The target, a DUF4279 domain-containing protein from Rhizobiaceae: MKTLRVYGSLETVLPFDLRDFLQLLAPLSLTASWRVSAVDAGYSWFDATGPGGDVLEKMARSGEAVSGRELAAVAQDTLQVIWGEFSGSLPAISDELWVRIRAIDSTFYEVTTADETVVEKIEATFDGVRRFDEVWKPFLGDGDTAVP

The starting design, a 69-residue minibinder: MSPYEASVRRKAEVVLKNPGYMDGRTVERLRRSYEIYAREHGVEVTPESVARYRRDVAAEVARLLAERR

A model of the two together, with the target as the first chain:
């Protein structure tokens, strides 16, 4: 398993979003099965904007698997994923995680995968890629939920 | 520019990209952003420092809008 973080410029919004990762990893990303979730347990760390963002939030609450084609269509309608986790598997091959994509406060995307082709594509495409030994961890915060 | 000022500027740019970002969930969104900055720099998170960060982001949004008109 390798963990990459993909950053943009220090002072501006990321010039890429979930849609760009799904497009880069096509066609496998389109045939994959995906689960959308908050970055921590529950929905308290899921946040996305635009009409697609509302749909992503519903997916995160349901926890049901969605097709990569459906996820990509919703991502096209999303202004920005601020906080979100997208876990992809290739059920025709195994139940194991193929790739996990996380948006962290619209500051960077985290990609976790054992697939060297994914690593190579990301490193070849984006300038701000850094390698990490550990995944990003929420604060205190995994069990903190706002009362509705 | 300091790391704090860069964090403020980046978040202000997010606000400008996302109409309504300052509505509804503003307090939660900005608190989480400040917590990331604070952890990276060993700074304590308090209600006062979060409030200051919110004001600084709002001020930067206003500054950028005036600059870009």
């Amino acid at each position: 398993m390798k963990t990459l973080r993909v950053y943009g410029s220090l002072e501006t919004v990321l010039p890429f979003d979930l849609r760009d990762f799904l497009q880069l990893l096509a066609p496998l990303s389109l045939t994959a099965s995906w689960r959308v979730s908050a970055v921590d347990a529950g929905y308290s760390w899921f946040d996305a904007t635009g009409p697609g963002g509302d749909v992503l939030e519903k997916m995160a609450r349901s926890g049901e698997a969605v097709s990569g084609r459906e996820l990509a269509a919703v991502a096209q309608d999303t202004l920005q994923v601020i906080w979100g986790e997208f876990s992809g598997s290739l059920p025709a091959i195994s139940d194991e995680l193929w790739v996990r994509i996380r948006a962290i406060d619209s500051t960077f995307y985290e990609v976790t995968t054992a697939d060297e082709t994914v690593v190579e594509k990301i490193e070849a495409t984006f300038d701000g890629v850094r390698r990490f030994d550990e995944v990003w961890k929420p604060f205190l915060g995994d069990g903190d939920t706002a009362v509705p | 520019m300091s790391p704090y000022e860069a964090s403020v500027r980046r978040k202000a740019e997010v606000v400008l990209k996302n109409p309504g970002y300052m509505d509804g969930r503003t307090v939660e969104r900005l608190r989480r952003s400040y917590e990331i900055y604070a952890r990276e720099h060993g700074v304590e998170v308090t209600p006062e420092s979060v409030a200051r960060y919110r004001r600084d982001v709002a001020a930067e949004v206003a500054r950028l809008l005036a600059e870009r008109r």

The binder's first helix lay along the target loop from Leu10 to Val13, and the turn after it met target Thr49, Gln80 and Ile82. Its second helix passed the target's acidic Asp47 and Asp105 and an aromatic patch of Trp45, Trp83, Trp136 and Phe139.

All structures and binding changes here were computed rather than measured, and reflect a prediction of each variant's interface. Each variant was made from the reference, the best design so far, and its mutations were carried forward only if it improved on that design. Mutated residues are always the binder's, and their contact partners the target's.

## Variant 1: E13I and S33K

Glu13 in the first helix only grazed target Glu11 and Val13, while Ser33 in the second hydrogen-bonded to Asp105. After E13I and S33K, the binder was predicted to hold on far more loosely than the reference. It could not be placed reliably on the target. Lysine may have been too long for the serine's place, though the two mutations were not separated.

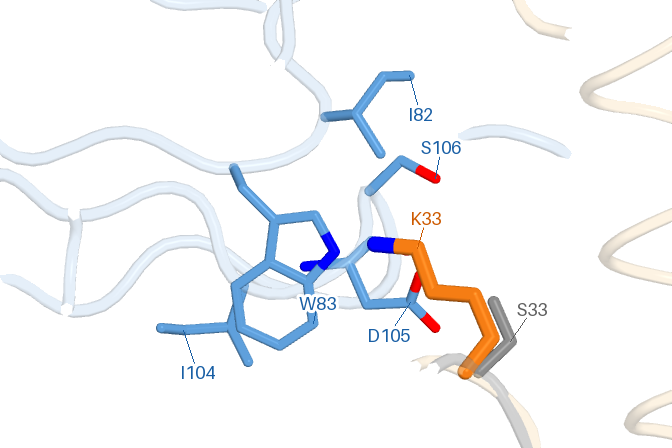
S33K laid onto the earlier pose near target Trp83, Asp105 and Ser106, with the old side chain gray, the new one orange and target residues blue. In every panel, a dashed line is a polar contact in that particular model; the text follows the consensus of the predictions, so the two can differ.

## Variant 2: R10K

Arg10 in the first helix lay against target Leu10, Glu11, Thr12 and Thr107 and hydrogen-bonded to the Leu10 backbone. R10K left the modelled complex about as stable as before. Lysine kept the loop packing and bonded to the Ser9 backbone instead, so another long, positive side chain apparently served.

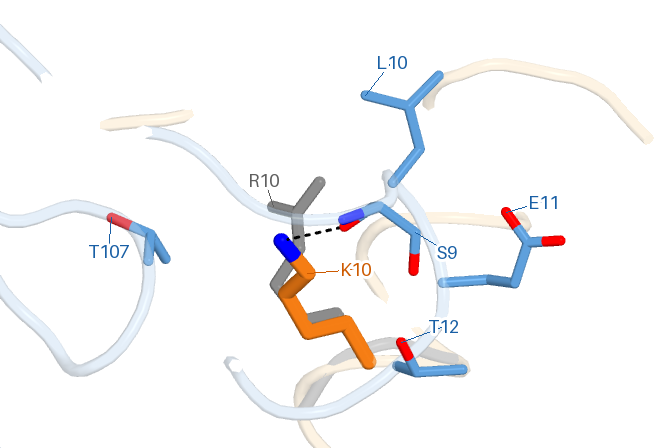
R10K beside target Ser9 to Thr12 and Thr107.

## Variant 3: K17E and R29N

Lys17, ending the first helix, touched target Val13, and Arg29 in the second formed a salt bridge with Asp47. With K17E and R29N introduced, predicted binding weakened. The binder took a different pose, with Glu17 meeting target Arg5 and Trp136, and Asn29 bonding to Asp105 and Ser106. Losing two positive charges at an acidic site may have unsettled the original arrangement.

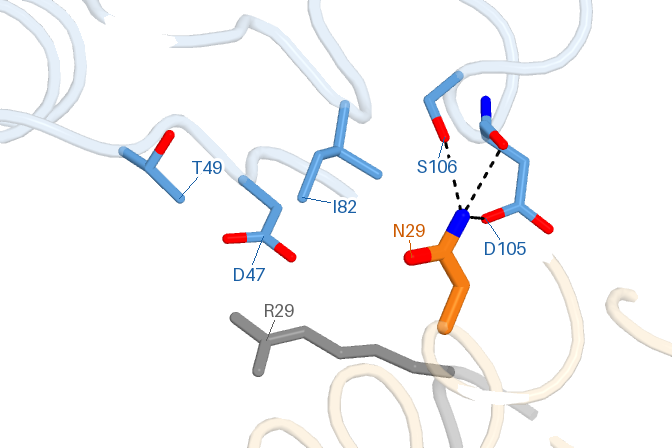
R29N with target Asp47, Asp105 and Ser106.

## Variant 4: I36F

Ile36 in the second helix sat among target Trp83, Asp105, Trp136 and Phe139. After I36F, the binder was predicted to grip more tightly, and this became the reference. The ring gave up Phe139 but reached Ile104, Thr107 and Phe108, probably filling this largely hydrophobic pocket better. Binder Glu40 also gained a hydrogen bond to target Trp136.

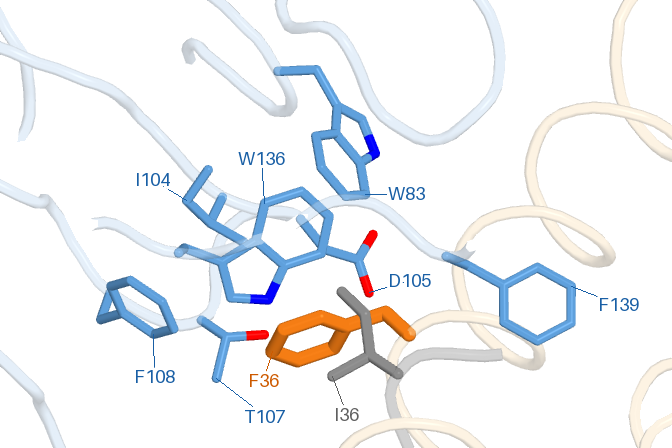
I36F among target Trp83, Ile104, Phe108 and Trp136.

## Variant 5: N18E and R39M

Asn18 in the turn hydrogen-bonded to target Thr49 and Gln80. Arg39 in the second helix lay along Lys137 to Phe139, bonding to the Lys137 backbone. Together, N18E and R39M strongly destabilized the modelled complex. Glu18 kept its partners, while Met39 lost the backbone bond and rested on Trp45, Trp136 and Pro138. The contacts hardly explained so large a loss, though a more negative binder might suit this site poorly.

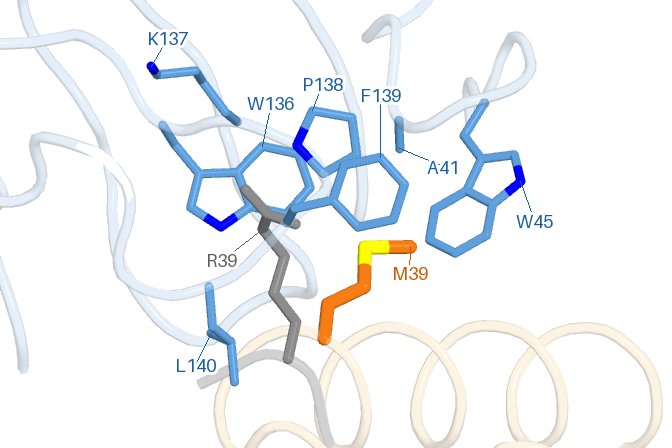
R39M near target Trp45 and Trp136 to Leu140.

## Variant 6: R10V

In the reference, Arg10 now hydrogen-bonded to target Thr107 as well as lining the loop. With R10V, computed binding weakened. Valine still touched Leu10, Glu11 and Thr12 but lost Thr107, suggesting that reach and a polar tip mattered.

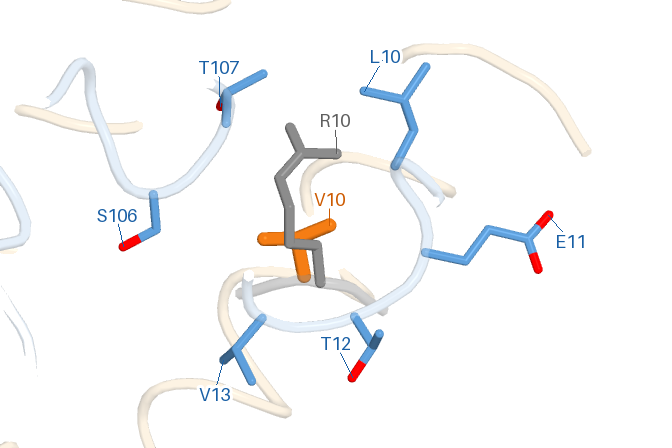
R10V with target Leu10 to Val13 and Thr107.

## Variant 7: R32P

Arg32 in the second helix leaned on target Tyr43 and Trp45. After R32P, the predicted hold was about as tight as the reference's. Proline packed against Trp45 and Trp83, which may have offset its usual cost within a helix.

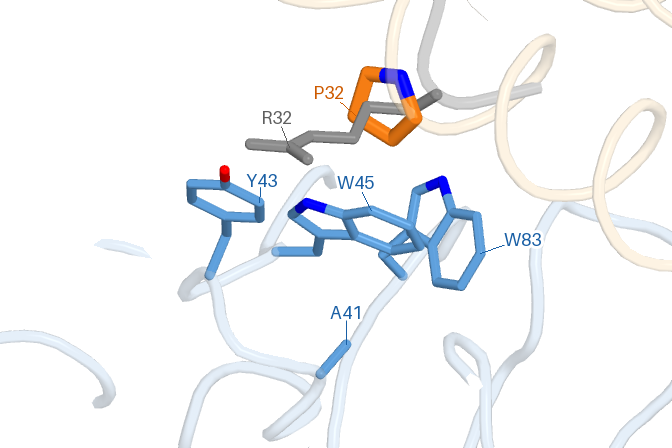
R32P beside target Tyr43, Trp45 and Trp83.

## Variant 8: S33R

This time Ser33, the hydrogen-bond partner of target Asp105, was mutated alone. S33R severely destabilized the modelled complex, and no trustworthy pose emerged. As with lysine earlier, a positive charge near the aspartate was not enough, probably because there was room only for a small residue.

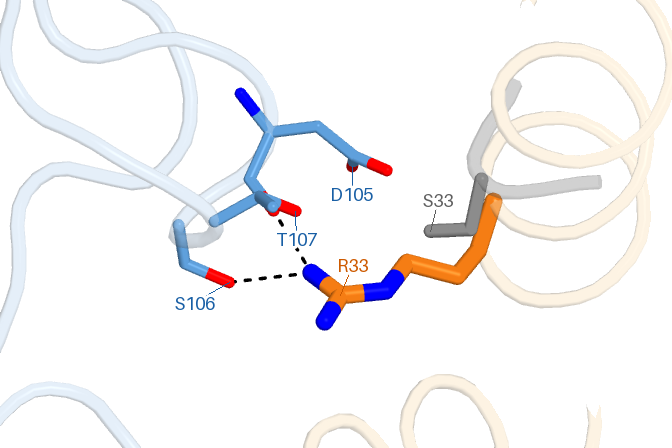
S33R with target Asp105, Ser106 and Thr107.

## Variant 9: R10T and N18V

Arg10 spanned the target's Leu10 loop and Thr107, while Asn18 bonded to Thr49 and Gln80. Introducing R10T and N18V weakened predicted binding. The pose shifted, leaving Thr10 touching only target Thr107 and Val18 against Val13 and Gln80. Both side chains lost their hydrogen bonds, and either loss could have contributed.

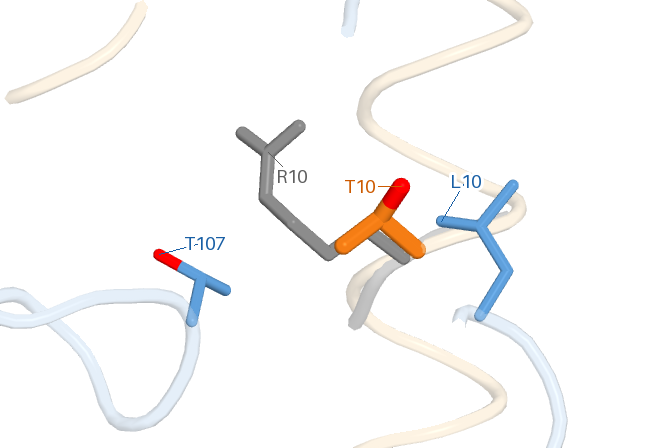
R10T near target Leu10 and Thr107, with the old binder laid onto the new pose.

## Variant 10: A6M

Ala6, early in the first helix, touched target Leu10 and Glu11. After A6M, the binder was expected to hold on more loosely. Methionine kept only Leu10, and binder Arg10 lost its packing with Glu11 and Thr12 and its bond to Thr107. The likely cost was disturbing this neighbour one helical turn away.

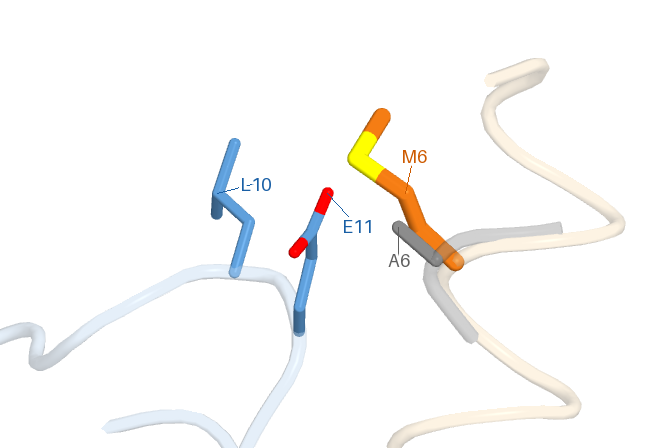
A6M beside target Leu10 and Glu11.

## Variant 11: K11R

Lys11 in the first helix formed a salt bridge with target Asp105. K11R destabilized the predicted complex. Arginine kept the bridge and added hydrogen bonds to Ser106 and the Asp105 backbone, but binder Ala6, Arg10 and Tyr21 lost interactions with target Glu11, Thr107 and Thr49, respectively. Those losses may have outweighed the local gain.

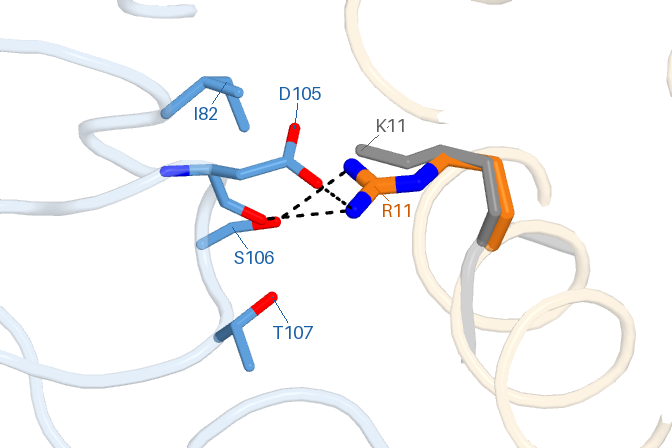
K11R with target Asp105, Ser106 and Thr107.

## Variant 12: E28I and E40Y

In the second helix, Glu28 rested on target Trp45 and Glu40 hydrogen-bonded to Trp136. With E28I and E40Y, modelled binding weakened. Ile28 still met Trp45, whereas Tyr40 found no lasting partner. The lost Trp136 bond was a plausible cause, though it was not tested alone.

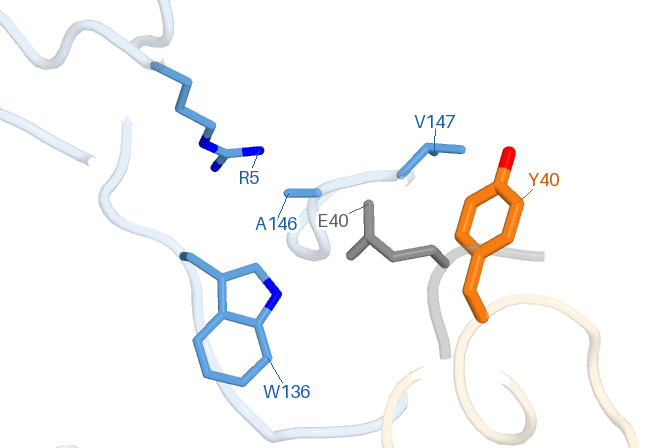
E40Y near target Arg5, Trp136 and Val147.

## Variant 13: A6H and R54L

Ala6 contacted target Leu10 and Glu11, while Arg54 in the third helix had no consistent partner. After A6H and R54L, the predicted grip was about the same. Leu54 remained unengaged, and histidine, unlike methionine, kept both loop contacts. Size alone therefore seemed not to be the problem at position 6.

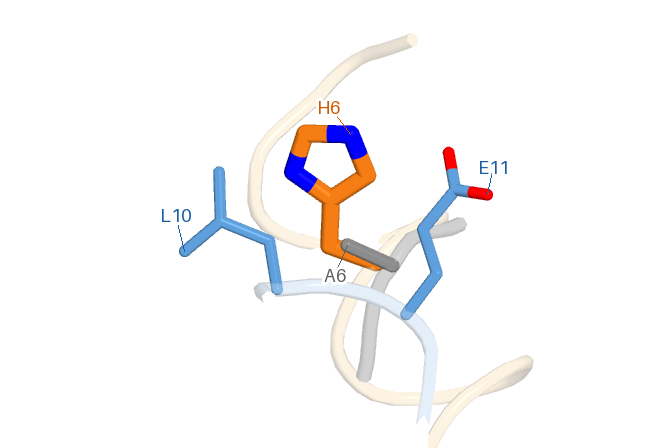
A6H beside target Leu10 and Glu11.

## Variant 14: E28W

Glu28, which lay against target Trp45, was now mutated alone. E28W left the computed stability of the complex essentially unchanged. Tryptophan packed against Asp47 instead, suggesting a tolerant position that contributed little.

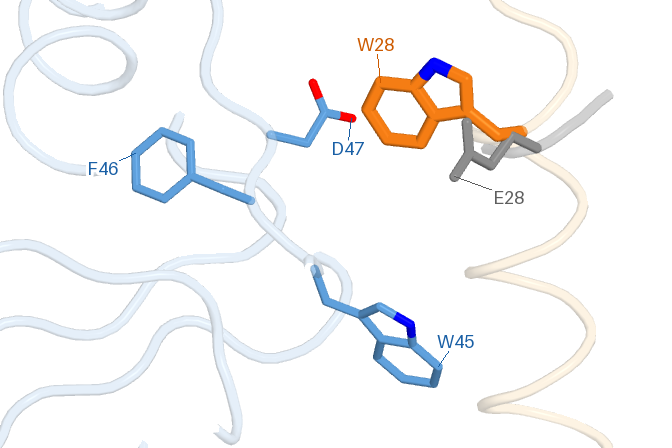
E28W with target Trp45, Phe46 and Asp47.

## Variant 15: V14S

Val14 in the first helix made a hydrophobic contact with target Val13. With V14S, predicted binding weakened. Serine hydrogen-bonded to Gln80 instead, apparently a poor exchange for nonpolar packing.

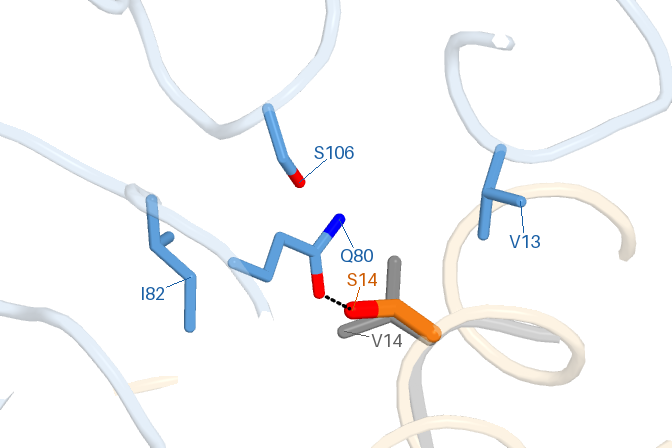
V14S near target Val13, Gln80 and Ile82.

## Variant 16: F36N

Phe36 occupied the target pocket lined by Trp83, Ile104, Phe108 and Trp136. After F36N, the modelled binder held on more loosely. Asparagine bonded to Asp105 and Trp136 but no longer reached Ile104, Thr107 or Phe108. Filling the pocket seemed worth more than adding polar bonds.

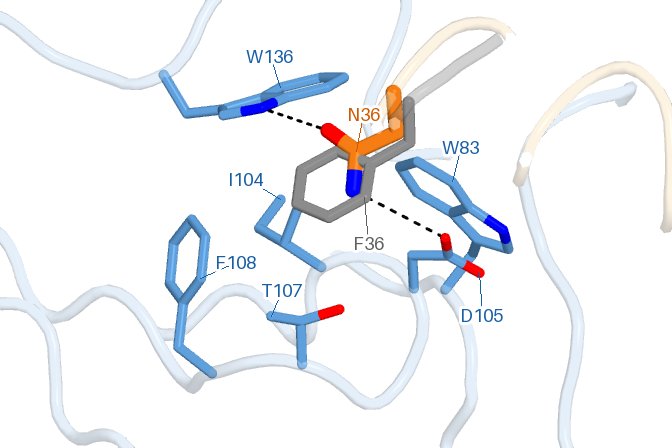
F36N among target Trp83, Asp105, Phe108 and Trp136.

## Variant 17: E35L and R39H

Glu35 in the second helix just brushed target Tyr43, and Arg39 ran along Lys137 to Phe139. E35L with R39H stabilized the predicted complex, and both joined I36F in the reference. Leu35 packed against Trp45 and Phe139, His39 met Trp136 and Phe139, and binder Pro47 reached target Pro148. Leucine and a ring plausibly suited the aromatic patch better than two charged side chains, though neither could be credited alone.

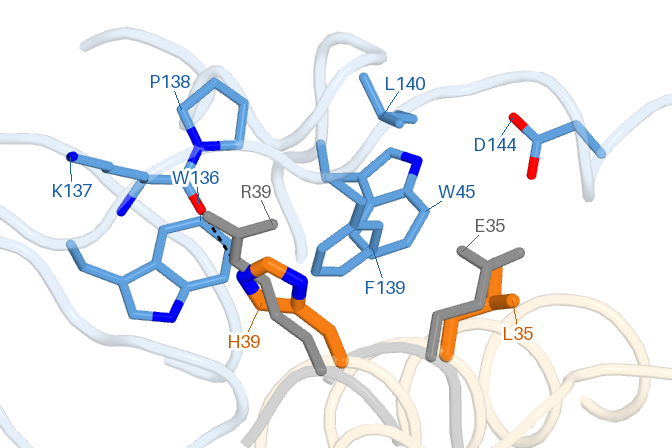
E35L and R39H with target Trp45, Trp136 and Phe139.

## Variant 18: L35I

Leu35 lay against target Trp45 and Phe139. With L35I, expected binding stayed about the same. Isoleucine kept both partners, although binder Pro47 lost target Pro148. Hydrophobic character seemed to matter more here than branching.

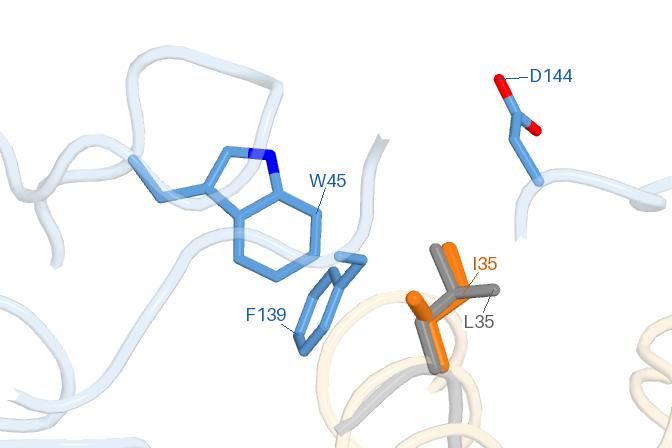
L35I beside target Trp45, Phe139 and Asp144.

## Variant 19: K17F

Lys17 touched target Val13 without forming a salt bridge. After K17F, the binder was predicted to hold on more tightly, and the mutation was kept. Phenylalanine retained Val13 and added Gln80, probably covering that surface better than a flexible, charged chain.

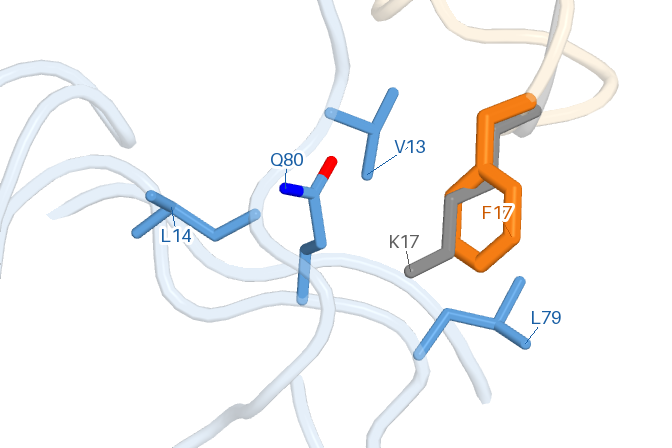
K17F near target Val13, Leu79 and Gln80.

## The design and the target's preferences

The best design carried K17F, E35L, I36F and R39H. Its interface was modelled with confidence, and its predicted binding was far better than the starting design's.

Its sequence: MSPYEASVRRKAEVVLFNPGYMDGRTVERLRRSYLFYAHEHGVEVTPESVARYRRDVAAEVARLLAERR

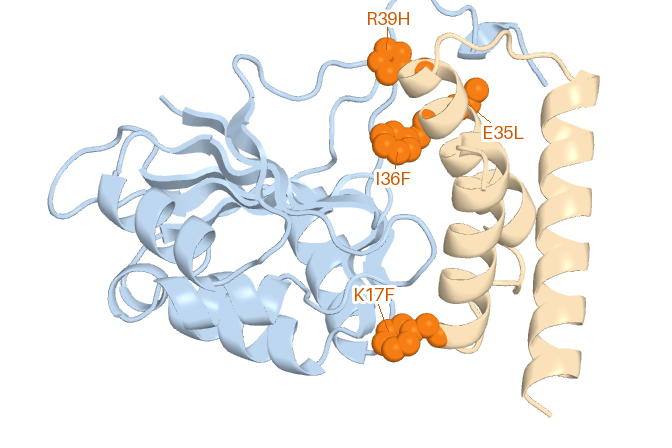
The final complex, with the target pale blue, the binder pale orange and the side chains changed from the start as orange spheres.

The predictions favored hydrophobic packing in two places on the binder. One was phenylalanine at 36 in the pocket by target Trp83, with leucine or isoleucine at 35 and histidine at 39 over the adjoining aromatics. The other was valine at 14 and phenylalanine at 17 against target Val13.

Around these, they favored a long, positive residue at binder position 10, with Lys11 and the small Ser33 facing target Asp105. Binder Asn18, Arg29 and Glu40 also seemed worth keeping for their polar contacts, though each was changed only as part of a pair. Positions 28 and 32 tolerated change without benefit.

The predictions argued against long, basic residues at 33, short ones at 10, methionine at 6, arginine at 11 and, less certainly, added negative charge. They also disfavored trading the nonpolar packing at 14 or 36 for hydrogen bonds.